The target was a STAS domain-containing protein from Cerasicoccus, possibly just one domain of the full protein. Its site combined a largely hydrophobic helical surface (L61, L65, V89, M92, A93, L95) with polar and charged residues (S58, R62, E85, K88) and loops carrying H24 and F55.

Target sequence: MSTEHFTVQDLENGRLILLQGQLHAAACGSMNDDLLAVCEETDGPVTFDLGGVSFVASSFLRTVLTVNRAKARDAGFAIINVQPEVKKVFKMAGLWDALGMSKTN

The binder was a nanobody that reached this site with all three CDR loops.

Starting nanobody: QVQLVESGGGLVQAGGSLRLSCAASGSIFSIIEMGWYRQAPGKQRELVAAILGGILTDYADSVKGRFTISRDNAKNTVYLQMNSLKPGDTAVYYCNLDLLVDLIFYDYWGQGTQVTVSS

Predicted structure:
Amino acid sequence: MSTEHFTVQDLENGRLILLQGQLHAAACGSMNDDLLAVCEETDGPVTFDLGGVSFVASSFLRTVLTVNRAKARDAGFAIINVQPEVKKVFKMAGLWDALGMSKTN
Amino acid sequence: QVQLVESGGGLVQAGGSLRLSCAASGSIFSIIEMGWYRQAPGKQRELVAAILGGILTDYADSVKGRFTISRDNAKNTVYLQMNSLKPGDTAVYYCNLDLLVDLIFYDYWGQGTQVTVSS
């Protein structure tokens, strides 16, 4: 699946989701639903690659928490390649360490 | 609980400028995003500008280059500098604030301030 803001790559075990652009509140509406659907249909681990992401809205953070709750204990969930300004947002929200992002970035 | 106090609205001629302020007070910690939305009569409320984490800015396409959002972190106050105003900018402008507390998102809204741009 590929949209304006993300592309899904199938791996031997799980999926890599490459996100890109500025994930504004308007962009996050249908994108978040599509992301959740992809994560729900994936049997293995899911990784979000934020290398192309320069902005995140709070609604995206809500989606990240939902995915983490669904995937982290069983199949696995990781976030990689976070840009410095987006890292500051995750740290301010208290999510950087909680989501294990210090280990994967 | 959180209170938002908006100020700076009013009547201005097209081409003019206004500066909106929104001060947040109360139990305000873990602020994720502050911003401005607007609603014209008969239309849905729309995003004008937001600042996430005190550093990442987002603007509606219709205001880019004319409006500037900024935040005073020490005062938990967000500003919207509105330049080159057009009659189409006429609306009630609402301050919005998003908090994340114990992994739960909360959002708060001001009561709104009227901006009227005459031609």
């Amino acid at each position: 699946m590929s949209t304006e803001h993300f592309t899904v790559q199938d791996l031997e075990n799980g999926r890599l989701i490459l996100l890109q652009g500025q994930l504004h509140a308007a962009a996050c509406g249908s994108m978040n639903d599509d992301l959740l659907a992809v994560c729900e249909e994936t049997d293995g681990p899911v990784t979000f690659d934020l290398g192309g992401v320069s902005f995140v809205a709070s609604s995206f953070l809500r989606t990240v928490l939902t995915v983490n709750r669904a995937k982290a204990r069983d199949a696995g969930f990781a976030i990689i390649n976070v840009q410095p300004e987006v890292k500051k947002v995750f740290k301010m929200a208290g999510l950087w360490d909680a989501l294990g992002m210090s280990k994967t970035n | 609980q959180v209170q938002l106090v908006e100020s700076g609205g009013g009547l201005v001629q097209a081409g003019g400028s206004l500066r909106l302020s929104c001060a947040a007070s109360g139990s305000i910690f873990s602020i994720i995003e502050m911003g401005w939305y607007r609603q014209a009569p008969g239309k849905q409320r729309e995003l004008v500008a937001a600042i996430l984490g005190g550093i990442l800015t987002d603007y509606a396409d219709s205001v880019k280059g004319r409006f500037t959002i900024s935040r005073d972190n020490a005062k938990n106050t967000v500003y919207l500098q509105m330049n080159s105003l057009k009659p189409g900018d006429t609306a009630v402008y609402y301050c919005n604030l998003d908090l994340l507390v114990d992994l739960i998102f909360y959002d708060y809204w001001g009561q709104g301030t009227q901006v009227t741009v005459s031609s």

Residues are numbered sequentially along each chain, without an antibody numbering scheme. All structures and effects described here were predicted by computation, and none was measured.

Mutant I55M, scored against the target: a predicted loss in affinity. In CDR2, I55 had packed against the target's K88. The mutant could not be placed reliably, so its contacts were unknown. Trading a stiff, branched side chain for a flexible one may have loosened the loop.

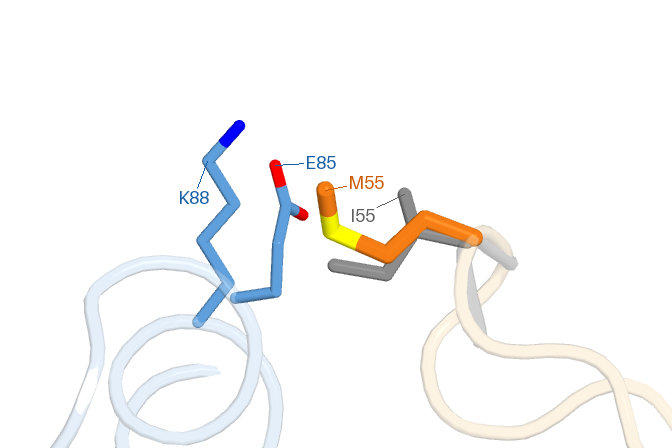
I55M laid onto the earlier design's pose near target E85 and K88, with the old side chain gray, the new one orange and target residues blue. Here and below, any dashes link polar atoms that lie close in one sampled model; the text counts only contacts that most of the models share.

Seemingly, the L52Y mutant's predicted affinity was far lower than that of the working design, still the starting sequence. L52 in CDR2 had nestled against the target's F55, V56, A57 and V89. No trustworthy pose emerged with tyrosine, whose ring and hydroxyl were perhaps too much for that nonpolar space.

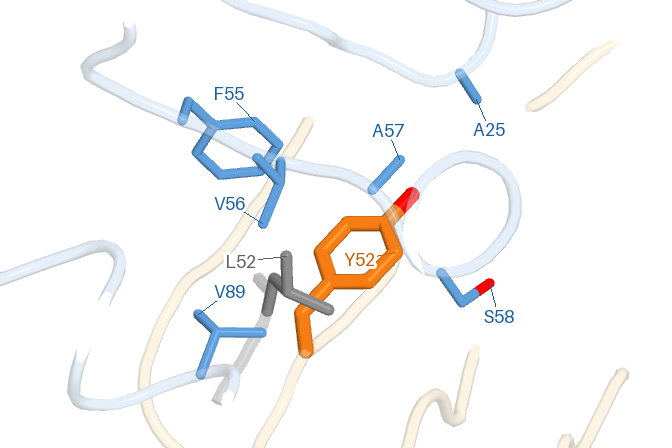
L52Y with target F55, V56, A57, S58 and V89.

Our model estimated that F105Y sharply diminished binding. The CDR3 ring of F105 had rested on the target's L61, R62 and L65, and the mutant's placement was uncertain. The swap added only a hydroxyl, suggesting that this surface left no room or hydrogen-bond partner for one.

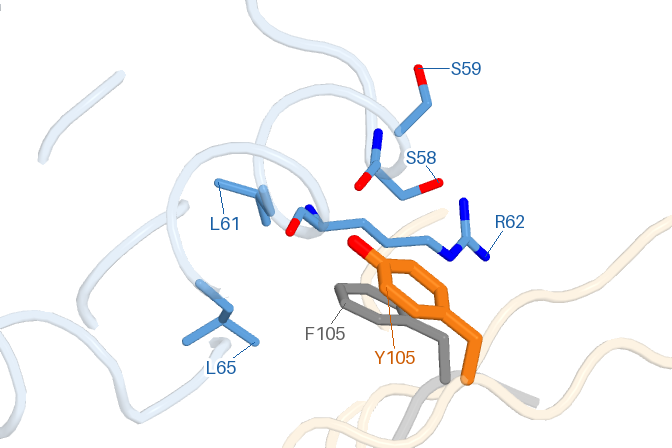
F105Y laid onto the earlier design's pose, with target L61, R62 and L65.

Mutant L52I showed essentially no change in computed affinity and was set aside. Isoleucine kept the contacts with target F55 and V89 but let go of V56 and A57, while the binder's E33 gained a hydrogen bond to the backbone of target S58. Position 52 apparently tolerated a new shape at the same size and hydrophobicity.

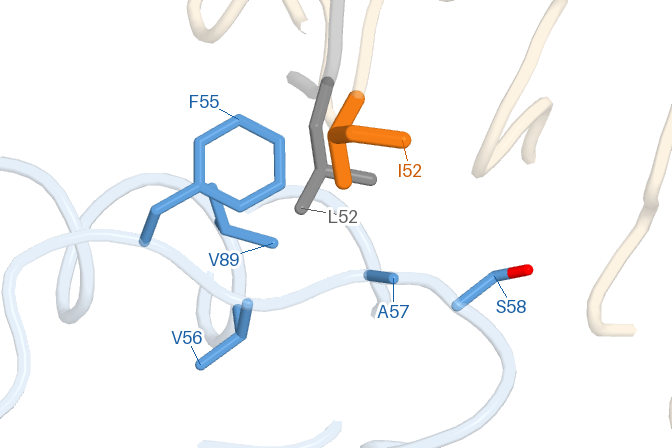
L52I with target F55, V56, A57 and V89.

The I31G mutant's predicted affinity was about the same as the working design's. This CDR1 position only grazed the target's M92, with or without a side chain, so there was probably little to lose. The binder's E33 picked up some packing against target S58, and I31 stayed.

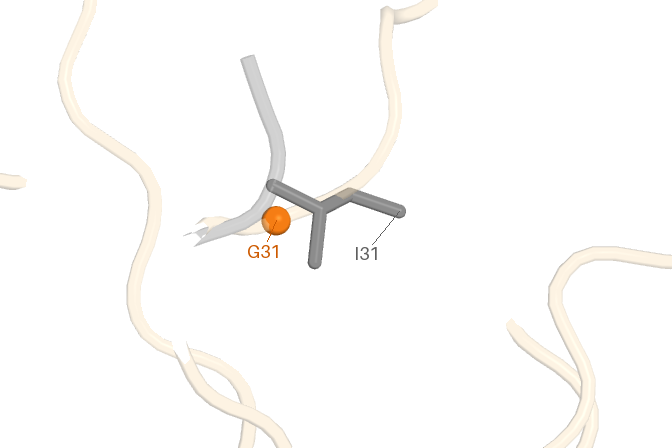
I31G, with no target residue close enough to be drawn.

Our model estimated that G53S left binding about where it was. Glycine in CDR2 had hardly reached the target's M92, whereas serine lay against it. The binder's I55 also met target V89, and its D58 bonded to the backbone of target A25. A small polar side chain may have buried too little surface to matter, and the swap was not kept.

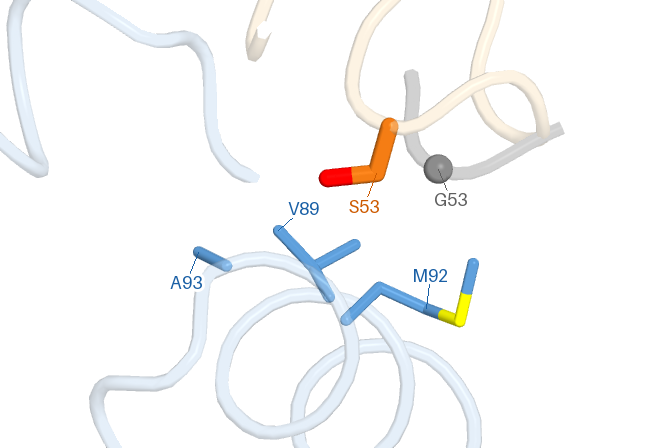
G53S with target V89, M92 and A93.

Mutant D58L came back with a predicted loss in affinity. The CDR2 aspartate had hydrogen-bonded to the target's H24 and packed against both H24 and F55. The mutant gave no dependable pose, but a leucine side chain cannot form that hydrogen bond, which may have contributed.

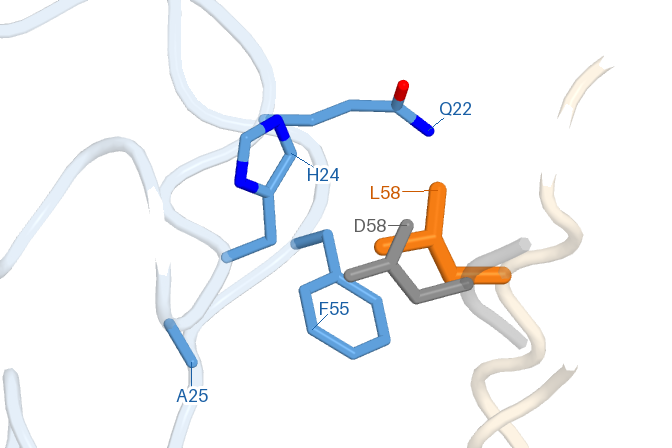
D58L with target H24, A25 and F55.

For L100M, modelled affinity was lower than the working design's. L100 in CDR3 had sat against the target's A93 and L95. Methionine is also hydrophobic, and with the mutant's position on the target unresolved, the contacts offered no explanation.

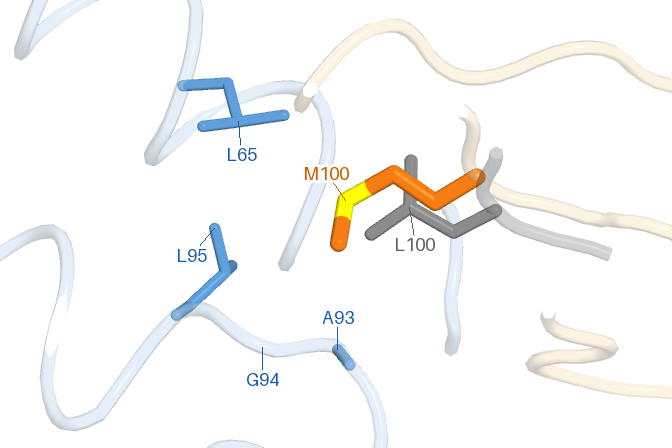
L100M with target L65, A93 and L95.

Our model estimated that L56W greatly boosted binding, and this mutant became the working design. Leucine in CDR2 had packed on the target's F55, E85 and V89. Tryptophan spread over K88, V89 and M92 and hydrogen-bonded to E85. The indole likely suited this spot because it pairs a broad nonpolar face with an NH that can donate to an acid.

Nearby, the binder's L52 traded target V56, A57 and V89 for M92, and its D58 gained a hydrogen bond to the backbone of target A25.

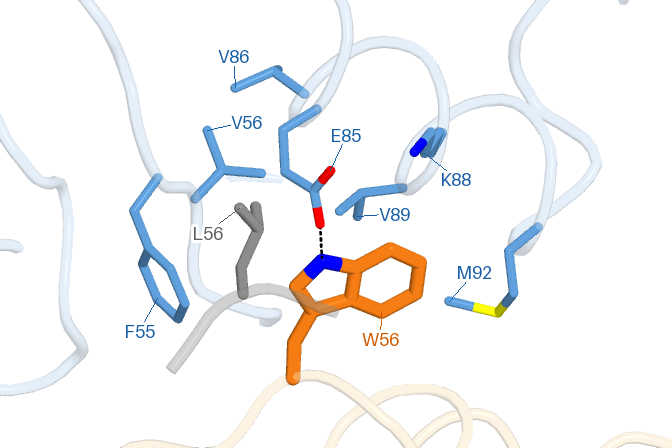
L56W with target F55, E85, K88, V89 and M92.

Mutant G53L, built on L56W, scored a predicted gain in affinity and was carried forward. Where glycine had only brushed the target's M92, leucine packed against V89, M92 and A93, plausibly covering a hydrophobic patch that serine had been too small to fill. The binder's I32 lost M92 and A93 and its L52 lost M92, while I55 gained M92 and E33 gained packing on target S58.

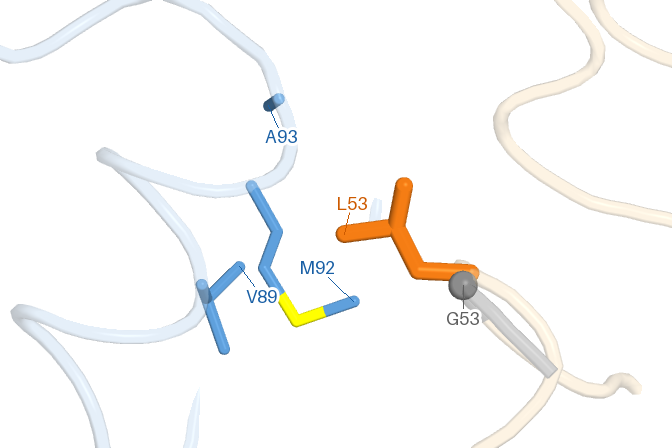
G53L with target V89, M92 and A93.

The D98A mutant's predicted affinity was higher than that of L56W+G53L, making L56W+G53L+D98A the working design. The CDR3 aspartate, initially hydrogen-bonded to target S58, had by now formed a salt bridge with R62. Alanine scarcely reached R62, and the binder's E33 lost its packing on S58. These losses did not explain the gain. Possibly the short, charged aspartate had cost more to bury than its salt bridge repaid.

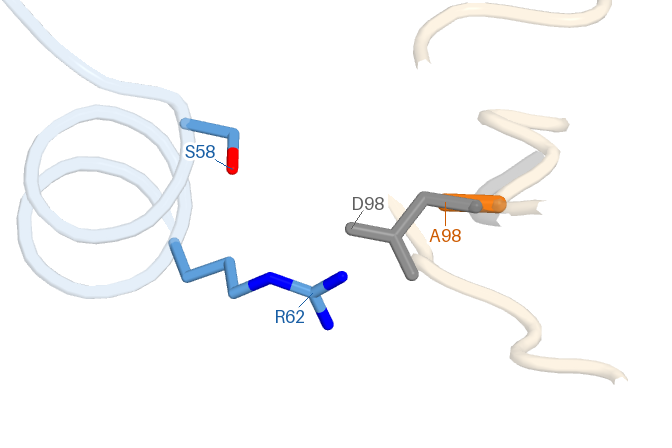
D98A with target S58 and R62.

Our model estimated that L53M made little difference to binding, so leucine stayed. In the working design, L53 now lay on the target's M92 and A93. Methionine covered both and reached V89, and the binder's I32 regained A93. Either medium-sized hydrophobic side chain seemed sufficient for this patch.

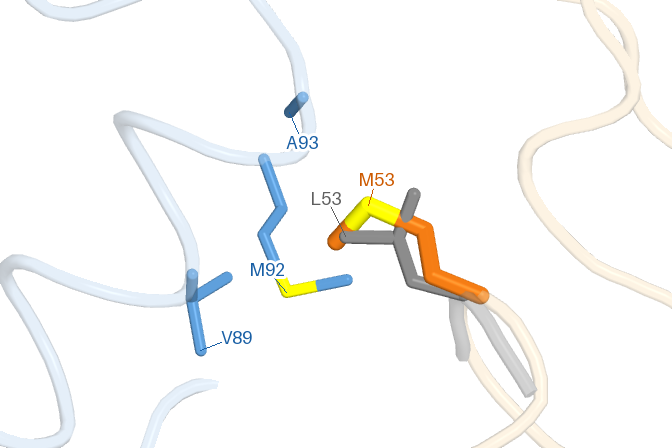
L53M with target V89, M92 and A93.

Mutant D58F, scored against the target: a drop in computed affinity. Phenylalanine still packed against the target's H24 but gave up aspartate's hydrogen bonds to H24 and the A25 backbone. As with leucine, a wholly nonpolar side chain appeared a poor match for this loop.

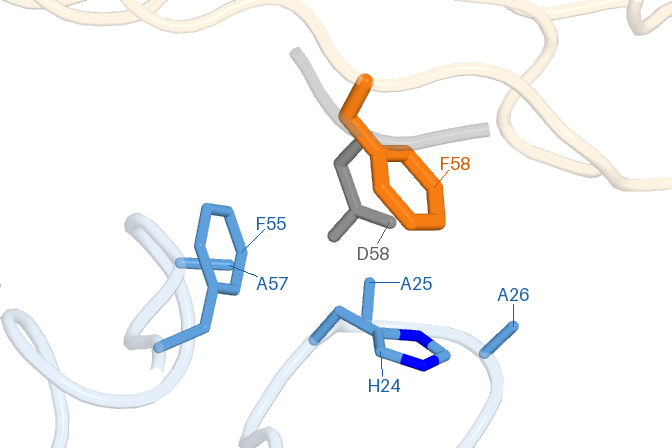
D58F with target H24, A25, F55 and A57.

Retried on the current working design, L100M had about the same predicted affinity as its parent and was not adopted. Methionine lay against the target's L95 just as leucine had, and the binder's L103 gained a contact with target A98. The same swap had ranked lower on the starting sequence, so its effect seemed to depend on the rest of the interface.

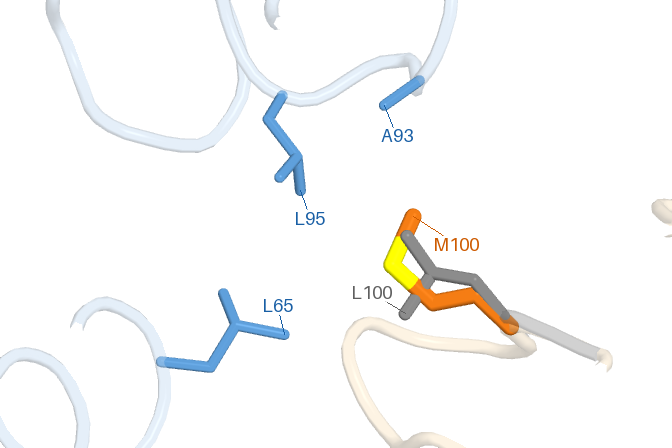
L100M in the later design, with target L65, A93 and L95.

Our model estimated that L53W diminished binding. Tryptophan kept leucine's contacts with the target's M92 and A93 and added a hydrogen bond to the M92 backbone, while the binder's L100 regained A93. The contacts alone did not account for the decline. The ring may simply have been too bulky for a spot that accepted leucine and methionine.

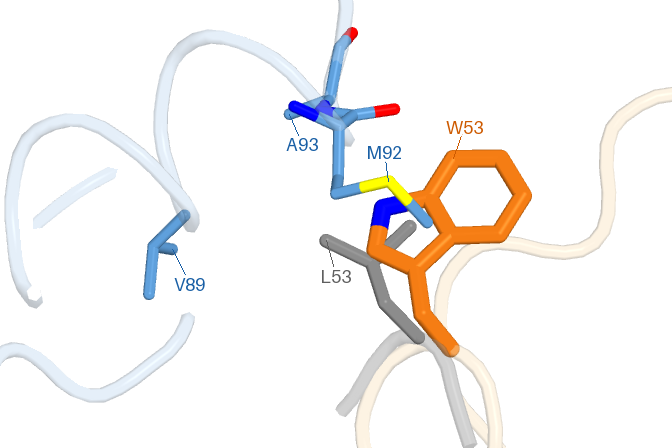
L53W with target V89, M92 and A93.

Mutant D58Y gave no clear change in predicted affinity, and aspartate was retained. Tyrosine lost both hydrogen bonds to the target's H24 and A25 but packed against H24, F55 and A57. The binder's E33 added packing and a hydrogen bond to the backbone at target S58, its framework L47 met A25, and its L103 lost L65. This wider contact, which phenylalanine had not achieved, may have offset the missing bonds.

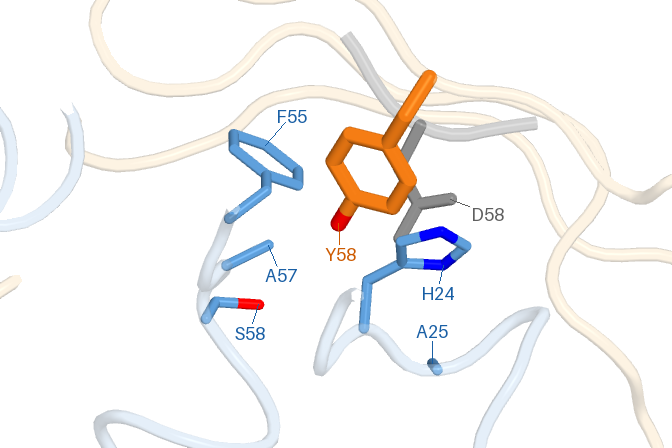
D58Y with target H24, A25, F55 and A57.

Seemingly, the E33S mutant's modelled affinity was far below the working design's. Glutamate in CDR1 had hydrogen-bonded to the target's S58, which the shorter serine only skimmed. New packing of the binder's L52 on target S58 and L61 did not compensate. The reach and hydrogen bond of glutamate probably anchored this part of the interface.

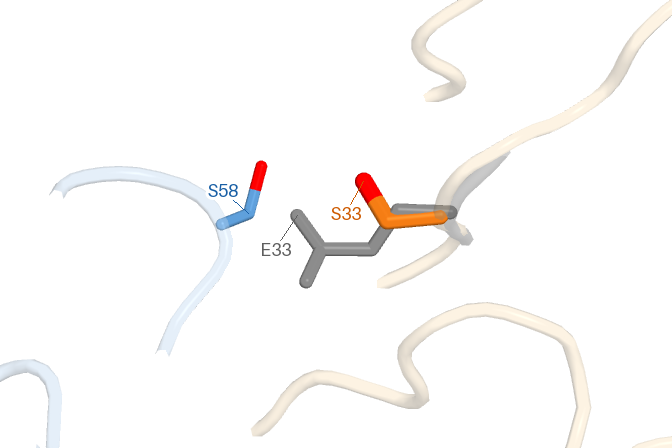
E33S with target S58.

Our model estimated that the binder swap A98E did not appreciably change binding, so alanine stayed. Alanine had been nearly out of reach of the target's R62, whereas glutamate formed a salt bridge with it and a hydrogen bond to S58. The binder's L53 and D58 also gained target V89 and F55, respectively. An acid was therefore tolerated here, perhaps because the longer glutamate fitted more comfortably than aspartate, but its bonds brought no net benefit.

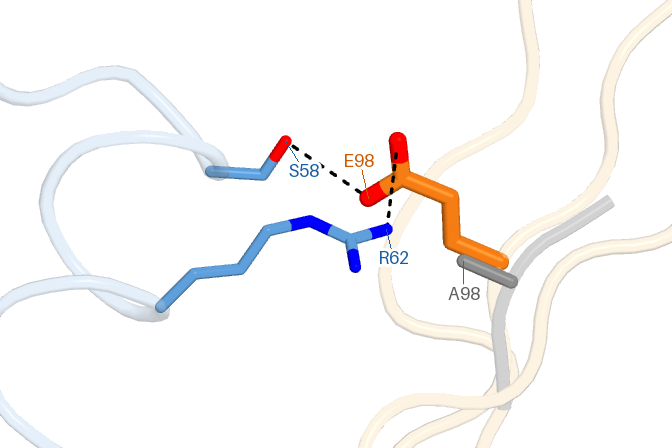
A98E with target S58 and R62.

The best design overall was L56W+G53L+D98A. It had a confidently modelled interface and was predicted to bind far better than the starting nanobody.

Final sequence: QVQLVESGGGLVQAGGSLRLSCAASGSIFSIIEMGWYRQAPGKQRELVAAILLGIWTDYADSVKGRFTISRDNAKNTVYLQMNSLKPGDTAVYYCNLALLVDLIFYDYWGQGTQVTVSS

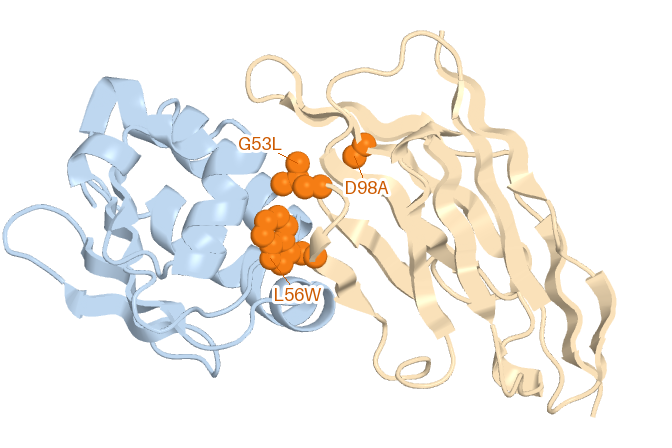
The whole final complex, with the target pale blue, the binder pale orange and the side chains that differ from the start as orange spheres.

The predictions favored hydrophobic cover of the target's helix from E85 to A93, supplied by CDR2. Tryptophan at binder position 56 gave the largest gain, lying on target F55, K88, V89 and M92 while bonding to E85. Position 53 wanted a medium hydrophobic side chain, leucine or methionine, over M92 and A93. Beside these, the predictions preferred isoleucine at 55 and leucine or isoleucine at 52.

Two polar contacts were also favored: binder E33 to target S58, and binder D58 to target H24 and the A25 backbone, with tyrosine the only comparable substitute tried at 58. In CDR3, the final model had F105 on target L61, R62 and L65, and L100 on L95. It also had L103 on L65 with a backbone hydrogen bond to R69, and D107 in a salt bridge with R62, though neither position was varied. Alanine sufficed at binder position 98.

The predictions argued against tyrosine at binder positions 52 and 105, tryptophan at 53, methionine at 55, leucine or phenylalanine at 58, aspartate at 98, and shortening E33 to serine. Extra hydrogen bonds or salt bridges did not by themselves raise predicted affinity, which seemed to depend more on each side chain's size and chemistry fitting its spot.